A minibinder on the helical surface of a Halomonas VRR-NUC protein

The binder covers a largely helical surface of a VRR-NUC domain-containing protein from Halomonas. Tryptophans and aliphatic side chains lie among charged residues there, bordered by loops rich in proline, lysine and arginine. All structures and binding outcomes here are predictions, with no measured affinities behind them.

Target sequence: MTLRIQKPRRPRALTKSGAPRAKPVDWEGQEQAVLIRWLYGEKMRGHPVGELFDATFHVPNGGHRNKKTASDLKRQGVKAGVSDLPVRQARGGWFGLYLEFKATPPKDAPLADSQFKWLEDSEYEGYCAVLALGLEETKEVLREYASWPRTQIAGERLALESGTEWRKG

Starting binder sequence: QFEYFDWVLRLAEEYAEGKTPKTAEELVEEVLEFFEEFAEGNPEDAPFYRSAGRTYAELLEALLEVAERNQ

This is the structural model for those sequences.
Amino acid sequence: MTLRIQKPRRPRALTKSGAPRAKPVDWEGQEQAVLIRWLYGEKMRGHPVGELFDATFHVPNGGHRNKKTASDLKRQGVKAGVSDLPVRQARGGWFGLYLEFKATPPKDAPLADSQFKWLEDSEYEGYCAVLALGLEETKEVLREYASWPRTQIAGERLALESGTEWRKG
Amino acid sequence: QFEYFDWVLRLAEEYAEGKTPKTAEELVEEVLEFFEEFAEGNPEDAPFYRSAGRTYAELLEALLEVAERNQ
């Protein structure tokens, strides 16, 4: 007995009839989801860029699918313009990476002033800051970043006396 | 939000369990052909569908490699 393999439904793009239809506004989100899955696959295959998977997470910046939690996130200090893909891994002399993700042209939204400012401020503070237009460009950026040597610490780190100890052992 | 990830996982699971007559290469090609059909049917969005197709095919290859190593 041959197993039945179910295929997903056709994406919501265009109809074959040629009739115009409203397009989803979330092309950026769709490409970003595919990117994260790519990064997971690179980790599973042991490729160097896959080391970034555990250091990368999506920063929710709102949108219709996040409508229910938008006011809660804003009350919790979520700021406009925060780059979509922070990478918590220091490489190439930088403290980490802030990547602003846009959809592949011509679906790319313009870089907003708040997003520009976040990137600019991040670079001033010692983070590698980048704008990437689409899935393939972002793969190239992440491969390049992951190819850089880990940032070396050249000085003594200060320690907070305040806060609550979290380290075990 | 793509159901394609679940589909690829299910292909890999059925392969690992011996529940499909298809080879690993045939399964990977099925994923590529699926996304190429969407690209051809949606020329405005074709770059996305082709890129997604490559990505999900690569993911499936990784999953099949893991399945084969665990045997």

Each trial edits the parent sequence, the best version of this 71-residue minibinder so far, and is compared with it. Edits carry forward only when they improve on the parent.

Phenylalanine in place of Leu63 on the binder leaves predicted binding about level with the parent sequence. In helix 3, the leucine only grazes target Met44, whereas the ring rests against both Met44 and Tyr40. The added contact brings no evident benefit, and leucine stays.

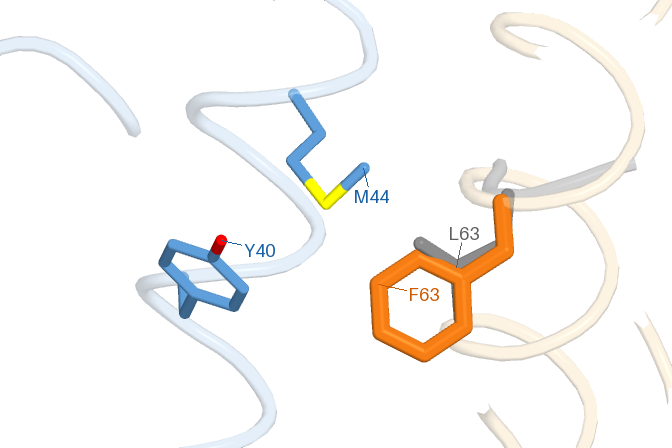
Phenylalanine (orange) in place of Leu63 (gray), with target Tyr40 and Met44 (blue). Here and below, any dashes link polar atoms that lie close in one sampled model; the text follows the consensus of the predictions, so the two can differ.

Here tyrosine in place of Thr55 lowers predicted binding. This helix 3 threonine sits against target Val34 and Trp38 and hydrogen-bonds to Lys139. The variant cannot be placed reliably on the target, possibly because the ring is too large for the site.

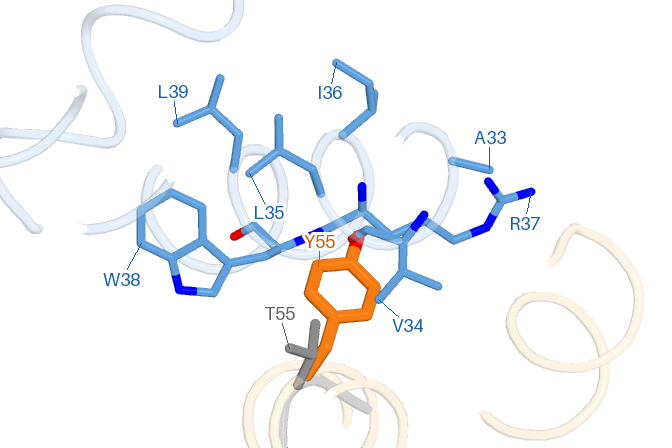
Tyrosine in place of Thr55, overlaid on the parent's pose, with target Val34, Arg37 and Trp38.

The variant with leucine in place of Ala52 shows far better predicted binding. This helix 3 position trades contact with target Val34 for Glu31. Binder Ser51 and Thr55 gain contact with target Leu135, although Ser51 loses its hydrogen bond to target Glu136. Leucine plausibly fills space that alanine leaves empty, and the variant becomes the parent sequence.

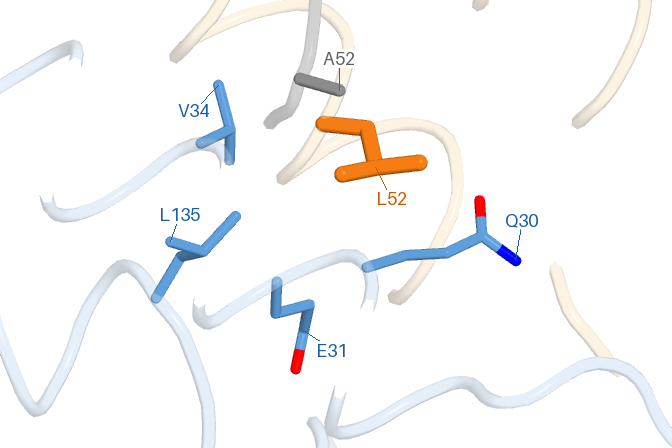
Leucine in place of Ala52, with target Gln30, Glu31, Val34 and Leu135.

Glutamate in place of Phe38, in binder helix 2, leaves modelled binding essentially flat. The ring lies against target Arg10 and Pro11, while glutamate scarcely reaches Ala13, and binder Leu52 loses touch with target Glu31. The ring appears dispensable, but the edit is not kept.

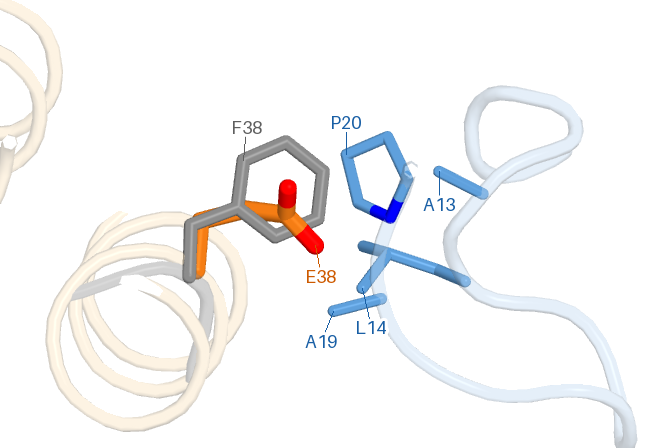
Glutamate in place of Phe38, with target Ala13, Leu14, Ala19 and Pro20.

Tyrosine in place of Leu52 sharply lowers predicted binding. Where leucine meets target Glu31, tyrosine yields no dependable model of the complex. Together with the alanine result, this suggests room for a medium aliphatic side chain but not for a long, rigid aromatic one.

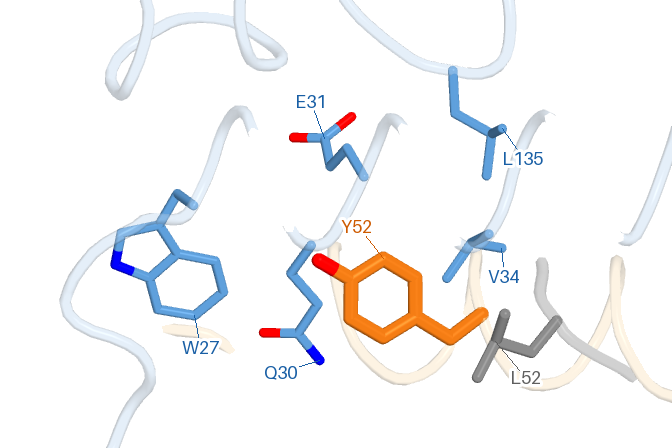
Tyrosine in place of Leu52, with target Trp27, Glu31, Val34 and Leu135.

The variant with glutamine in place of Phe48 shows better computed binding. In helix 3, phenylalanine contacts target Trp27, Gln30 and Glu31. Glutamine retains Trp27, reaches Lys107 and hydrogen-bonds to the target backbone at Thr104 and Pro105. Its amide probably helps by satisfying polar loop atoms as a phenyl ring cannot. The edit joins Leu52 in the parent sequence.

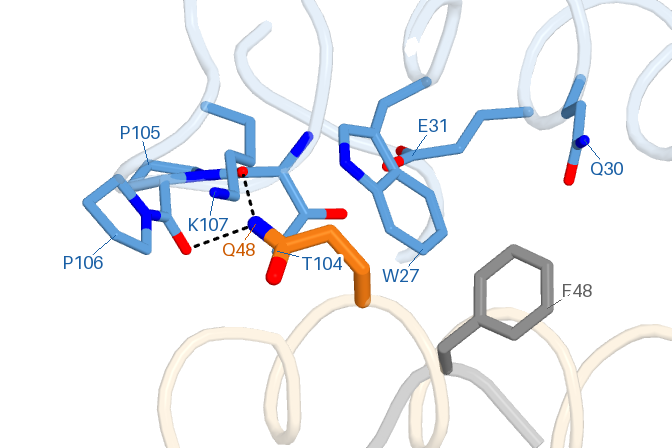
Glutamine in place of Phe48, with target Trp27, Thr104, Pro105 and Lys107.

Leucine in place of Pro47, aspartate in place of Tyr49 and tyrosine in place of Thr55 together put predicted binding far below the parent's. In the parent's helix 3, Pro47 skims the target loop around Pro105, Tyr49 leans on target Trp27, and Thr55 contacts target Val34, Trp38, Leu135 and Lys139. No trustworthy pose emerges for the variant. Tyr55 is suspect from its earlier trial, but the other edits may share responsibility.

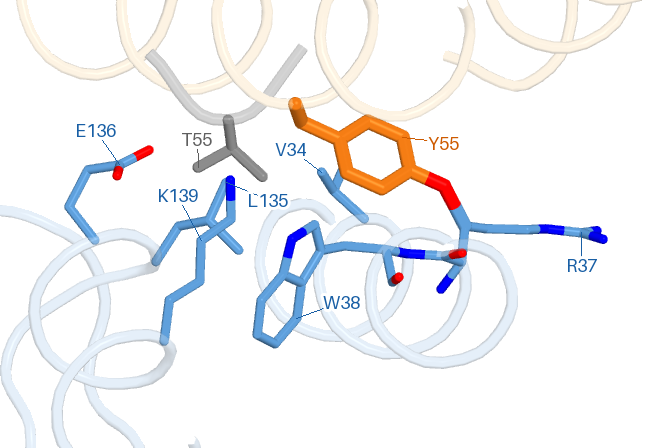
Tyrosine in place of Thr55, with target Val34, Trp38, Leu135 and Lys139.

Here tyrosine in place of Ala62 greatly lowers modelled binding. The helix 3 alanine fits against target Gly41 and Arg45. Tyrosine keeps these partners, adds target Trp38 and hydrogen-bonds to Glu42, but contacts elsewhere disappear, including the hydrogen bond from binder Ser51 to target Thr104. A bulky group facing the glycine may disturb how the whole helix sits.

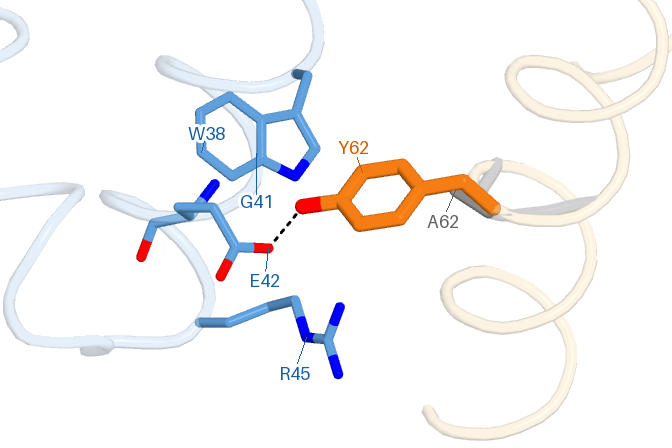
Tyrosine in place of Ala62, with target Trp38, Gly41, Glu42 and Arg45.

The variant with threonine in place of Glu3, glutamate in place of Phe38 and histidine in place of Gln48 shows roughly unchanged predicted binding. Histidine stays against target Trp27 and hydrogen-bonds to Glu31 instead of the loop backbone. The pose shifts, binder positions 3, 4 and 34 leave target Pro11, and binder Glu38 finds no lasting partner. Gains and losses may cancel, and the parent is retained.

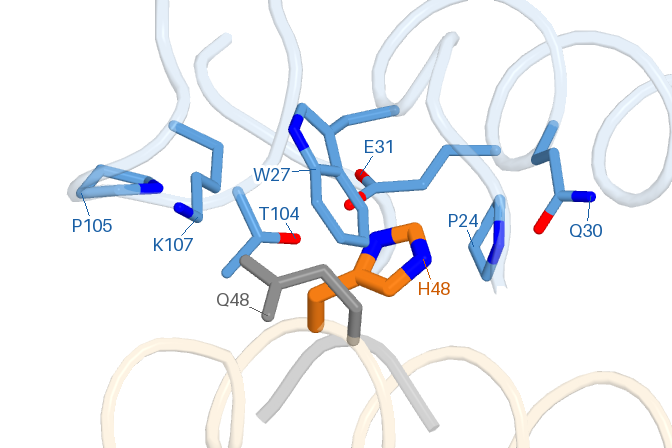
Histidine in place of Gln48, with target Trp27, Glu31, Thr104 and Pro105.

Valine in place of Trp7, tryptophan in place of Glu14 and lysine in place of Ala62 send predicted binding steeply down. In the parent's helix 1, Trp7 covers target Arg10 and Pro11, and Glu14 just brushes target Lys7. The variant has no reliable pose. Lysine could crowd target Gly41 and repel Arg45, but its effect cannot be separated from the others.

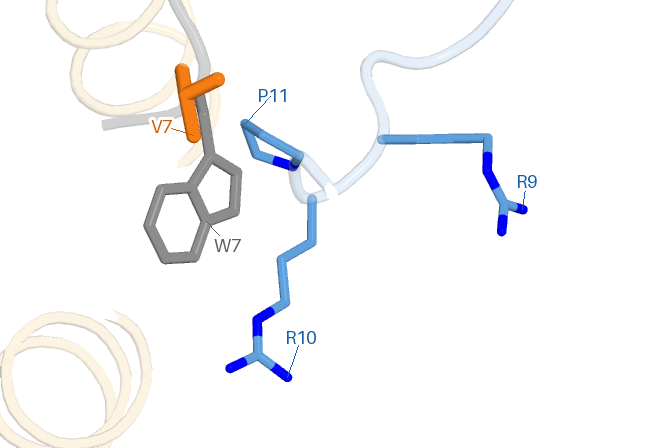
Valine in place of Trp7, overlaid on the parent's pose, with target Arg9, Arg10 and Pro11.

Here aspartate in place of Phe2, proline in place of Glu3 and alanine in place of Phe38 raise predicted binding. In the binder's opening loop, Phe2 has no stable partner, whereas aspartate forms a salt bridge with target Arg37. Position 3 gives up target Pro11, and position 38 exchanges target Ala13 for a glancing contact with target Arg10. The charge pair is a plausible cause, though no variant isolates it. All three edits enter the parent sequence.

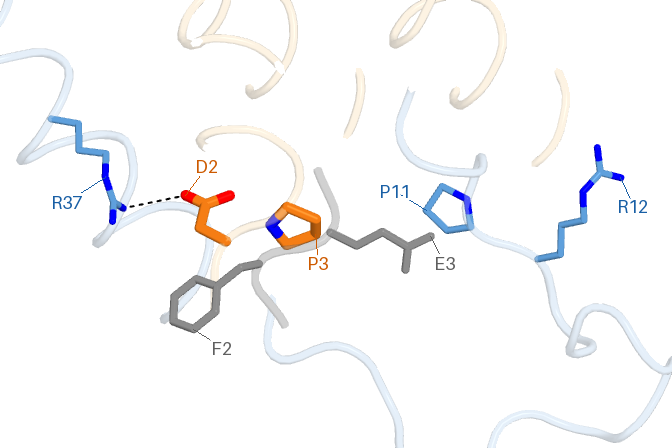
Aspartate in place of Phe2 and proline in place of Glu3, with target Pro11, Arg12 and Arg37.

The variant with methionine in place of Asp45 shows poorer computed binding. From the loop before helix 3, both side chains reach target Trp27 and Lys107, but only aspartate makes a salt bridge with the lysine. Nonpolar contact seems an inadequate substitute for that charge.

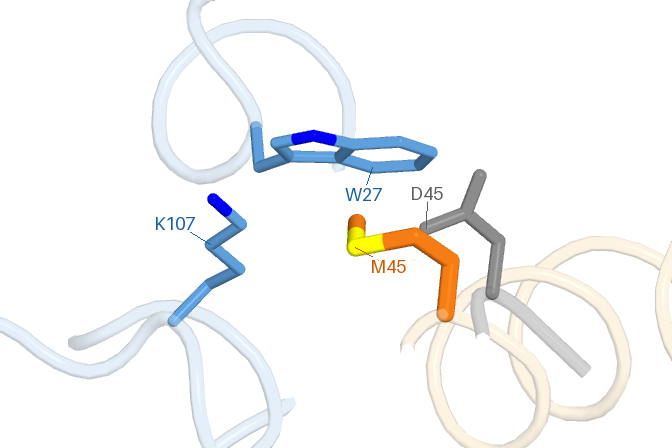
Methionine in place of Asp45, with target Trp27 and Lys107.

Glutamate in place of Ala62 on the binder brings predicted binding far below the parent's. It still touches target Gly41 and Arg45, but forms no salt bridge. Binder Ser51 loses its hydrogen bond to target Thr104, and binder Val66 parts from target Met44. As with tyrosine, size is the likely difficulty, even with a complementary charge nearby.

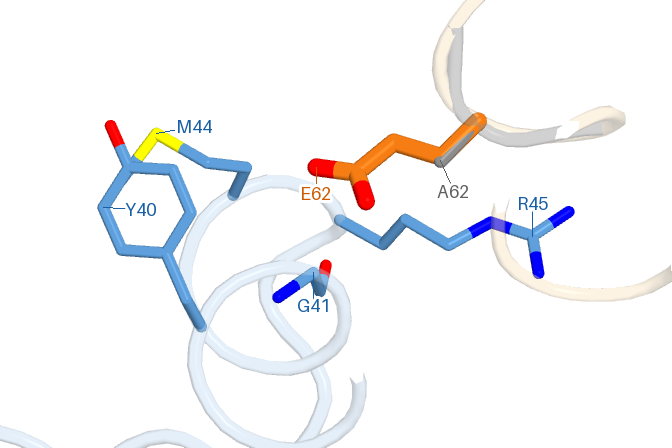
Glutamate in place of Ala62, with target Tyr40, Gly41, Met44 and Arg45.

Valine in place of Thr55 strongly lowers modelled binding. Nearly identical in shape, it preserves contact with target Val34, Trp38 and Leu135, but lacks the hydroxyl that bonds to Lys139. That hydrogen bond therefore appears important, although other contacts also rearrange, including loss of the bond between binder Ser51 and target Thr104.

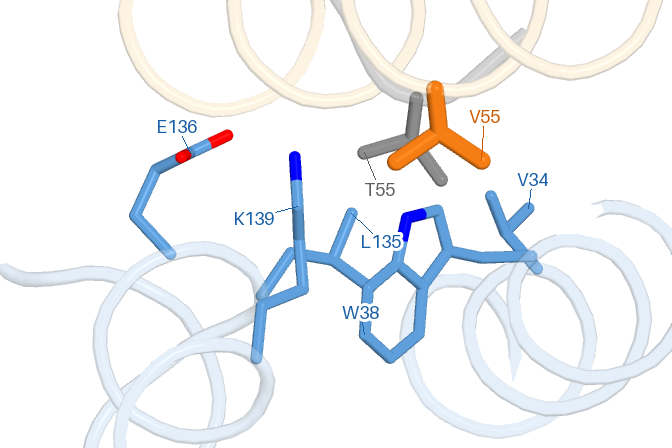
Valine in place of Thr55, with target Val34, Trp38, Leu135 and Lys139.

The variant with isoleucine in place of Ala62 shows poorer predicted binding. It adds target Glu42 to alanine's partners, Gly41 and Arg45, while binder Glu61 loses its salt bridge to target Arg45 and binder Thr55 leaves target Trp38. The penalty is milder than for tyrosine or glutamate, yet again suggests limited room.

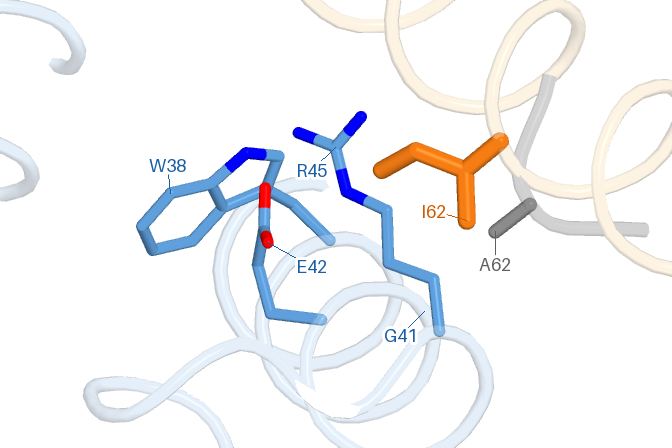
Isoleucine in place of Ala62, with target Trp38, Gly41, Glu42 and Arg45.

Glycine in place of Pro21 on the binder leaves predicted binding much the same. Neither residue makes persistent contact with the target from this loop, which probably explains the indifference. Proline stays.

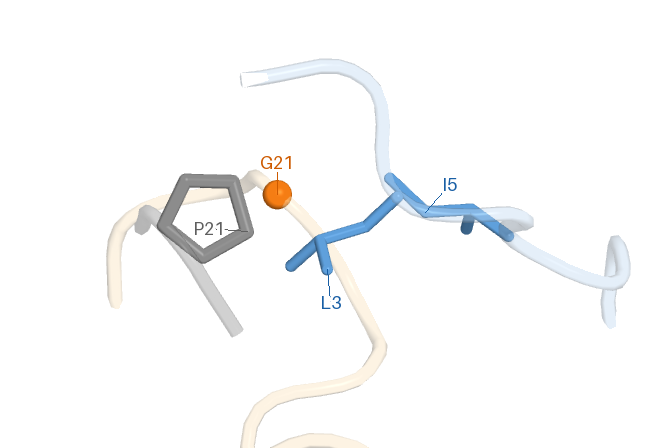
Glycine in place of Pro21, with target Leu3 and Ile5.

The best design of the series differs from the start by Asp2, Pro3, Ala38, Gln48 and Leu52. It is predicted to bind far better, and its interface is modelled with confidence.

Final binder sequence: QDPYFDWVLRLAEEYAEGKTPKTAEELVEEVLEFFEEAAEGNPEDAPQYRSLGRTYAELLEALLEVAERNQ

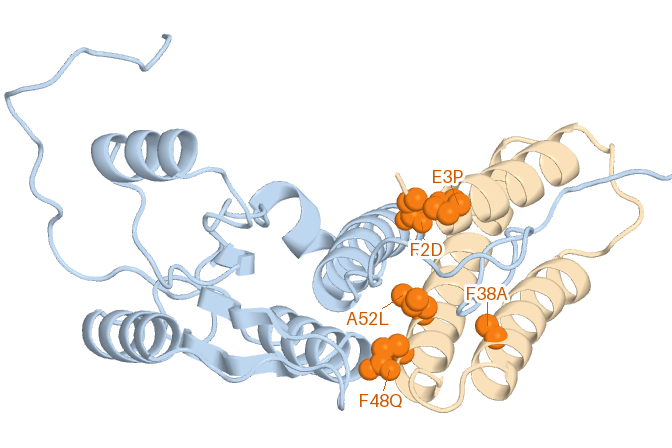
The final complex, with the target pale blue, the binder pale orange and side chains that differ from the start as orange spheres.

The predictions favor an interface carried by binder helix 3, with side chains closely matched to the available space. They prefer leucine at position 52 beside target Glu31, and alanine at 62 opposite target Gly41. Position 55 suits threonine, which both packs against target Val34 and Trp38 and hydrogen-bonds to Lys139. Position 48 suits a hydrogen-bonding residue such as glutamine, between target Trp27 and the Thr104 loop.

Around this core, the favored design pairs opposite charges. Binder Asp45 meets target Lys107, the only pairing probed by a single edit. Binder Asp2 meets target Arg37, binder Arg54 target Glu136, binder Glu58 target Lys139, and binder Glu61 and Glu65 target Arg45. Binder positions 21, 38 and 63 tolerate the substitutions tried. The predictions argue against tyrosine at 52 or 55, removing the hydroxyl at 55 or the charge at 45, and enlarging position 62, even when the larger residue gains contacts of its own.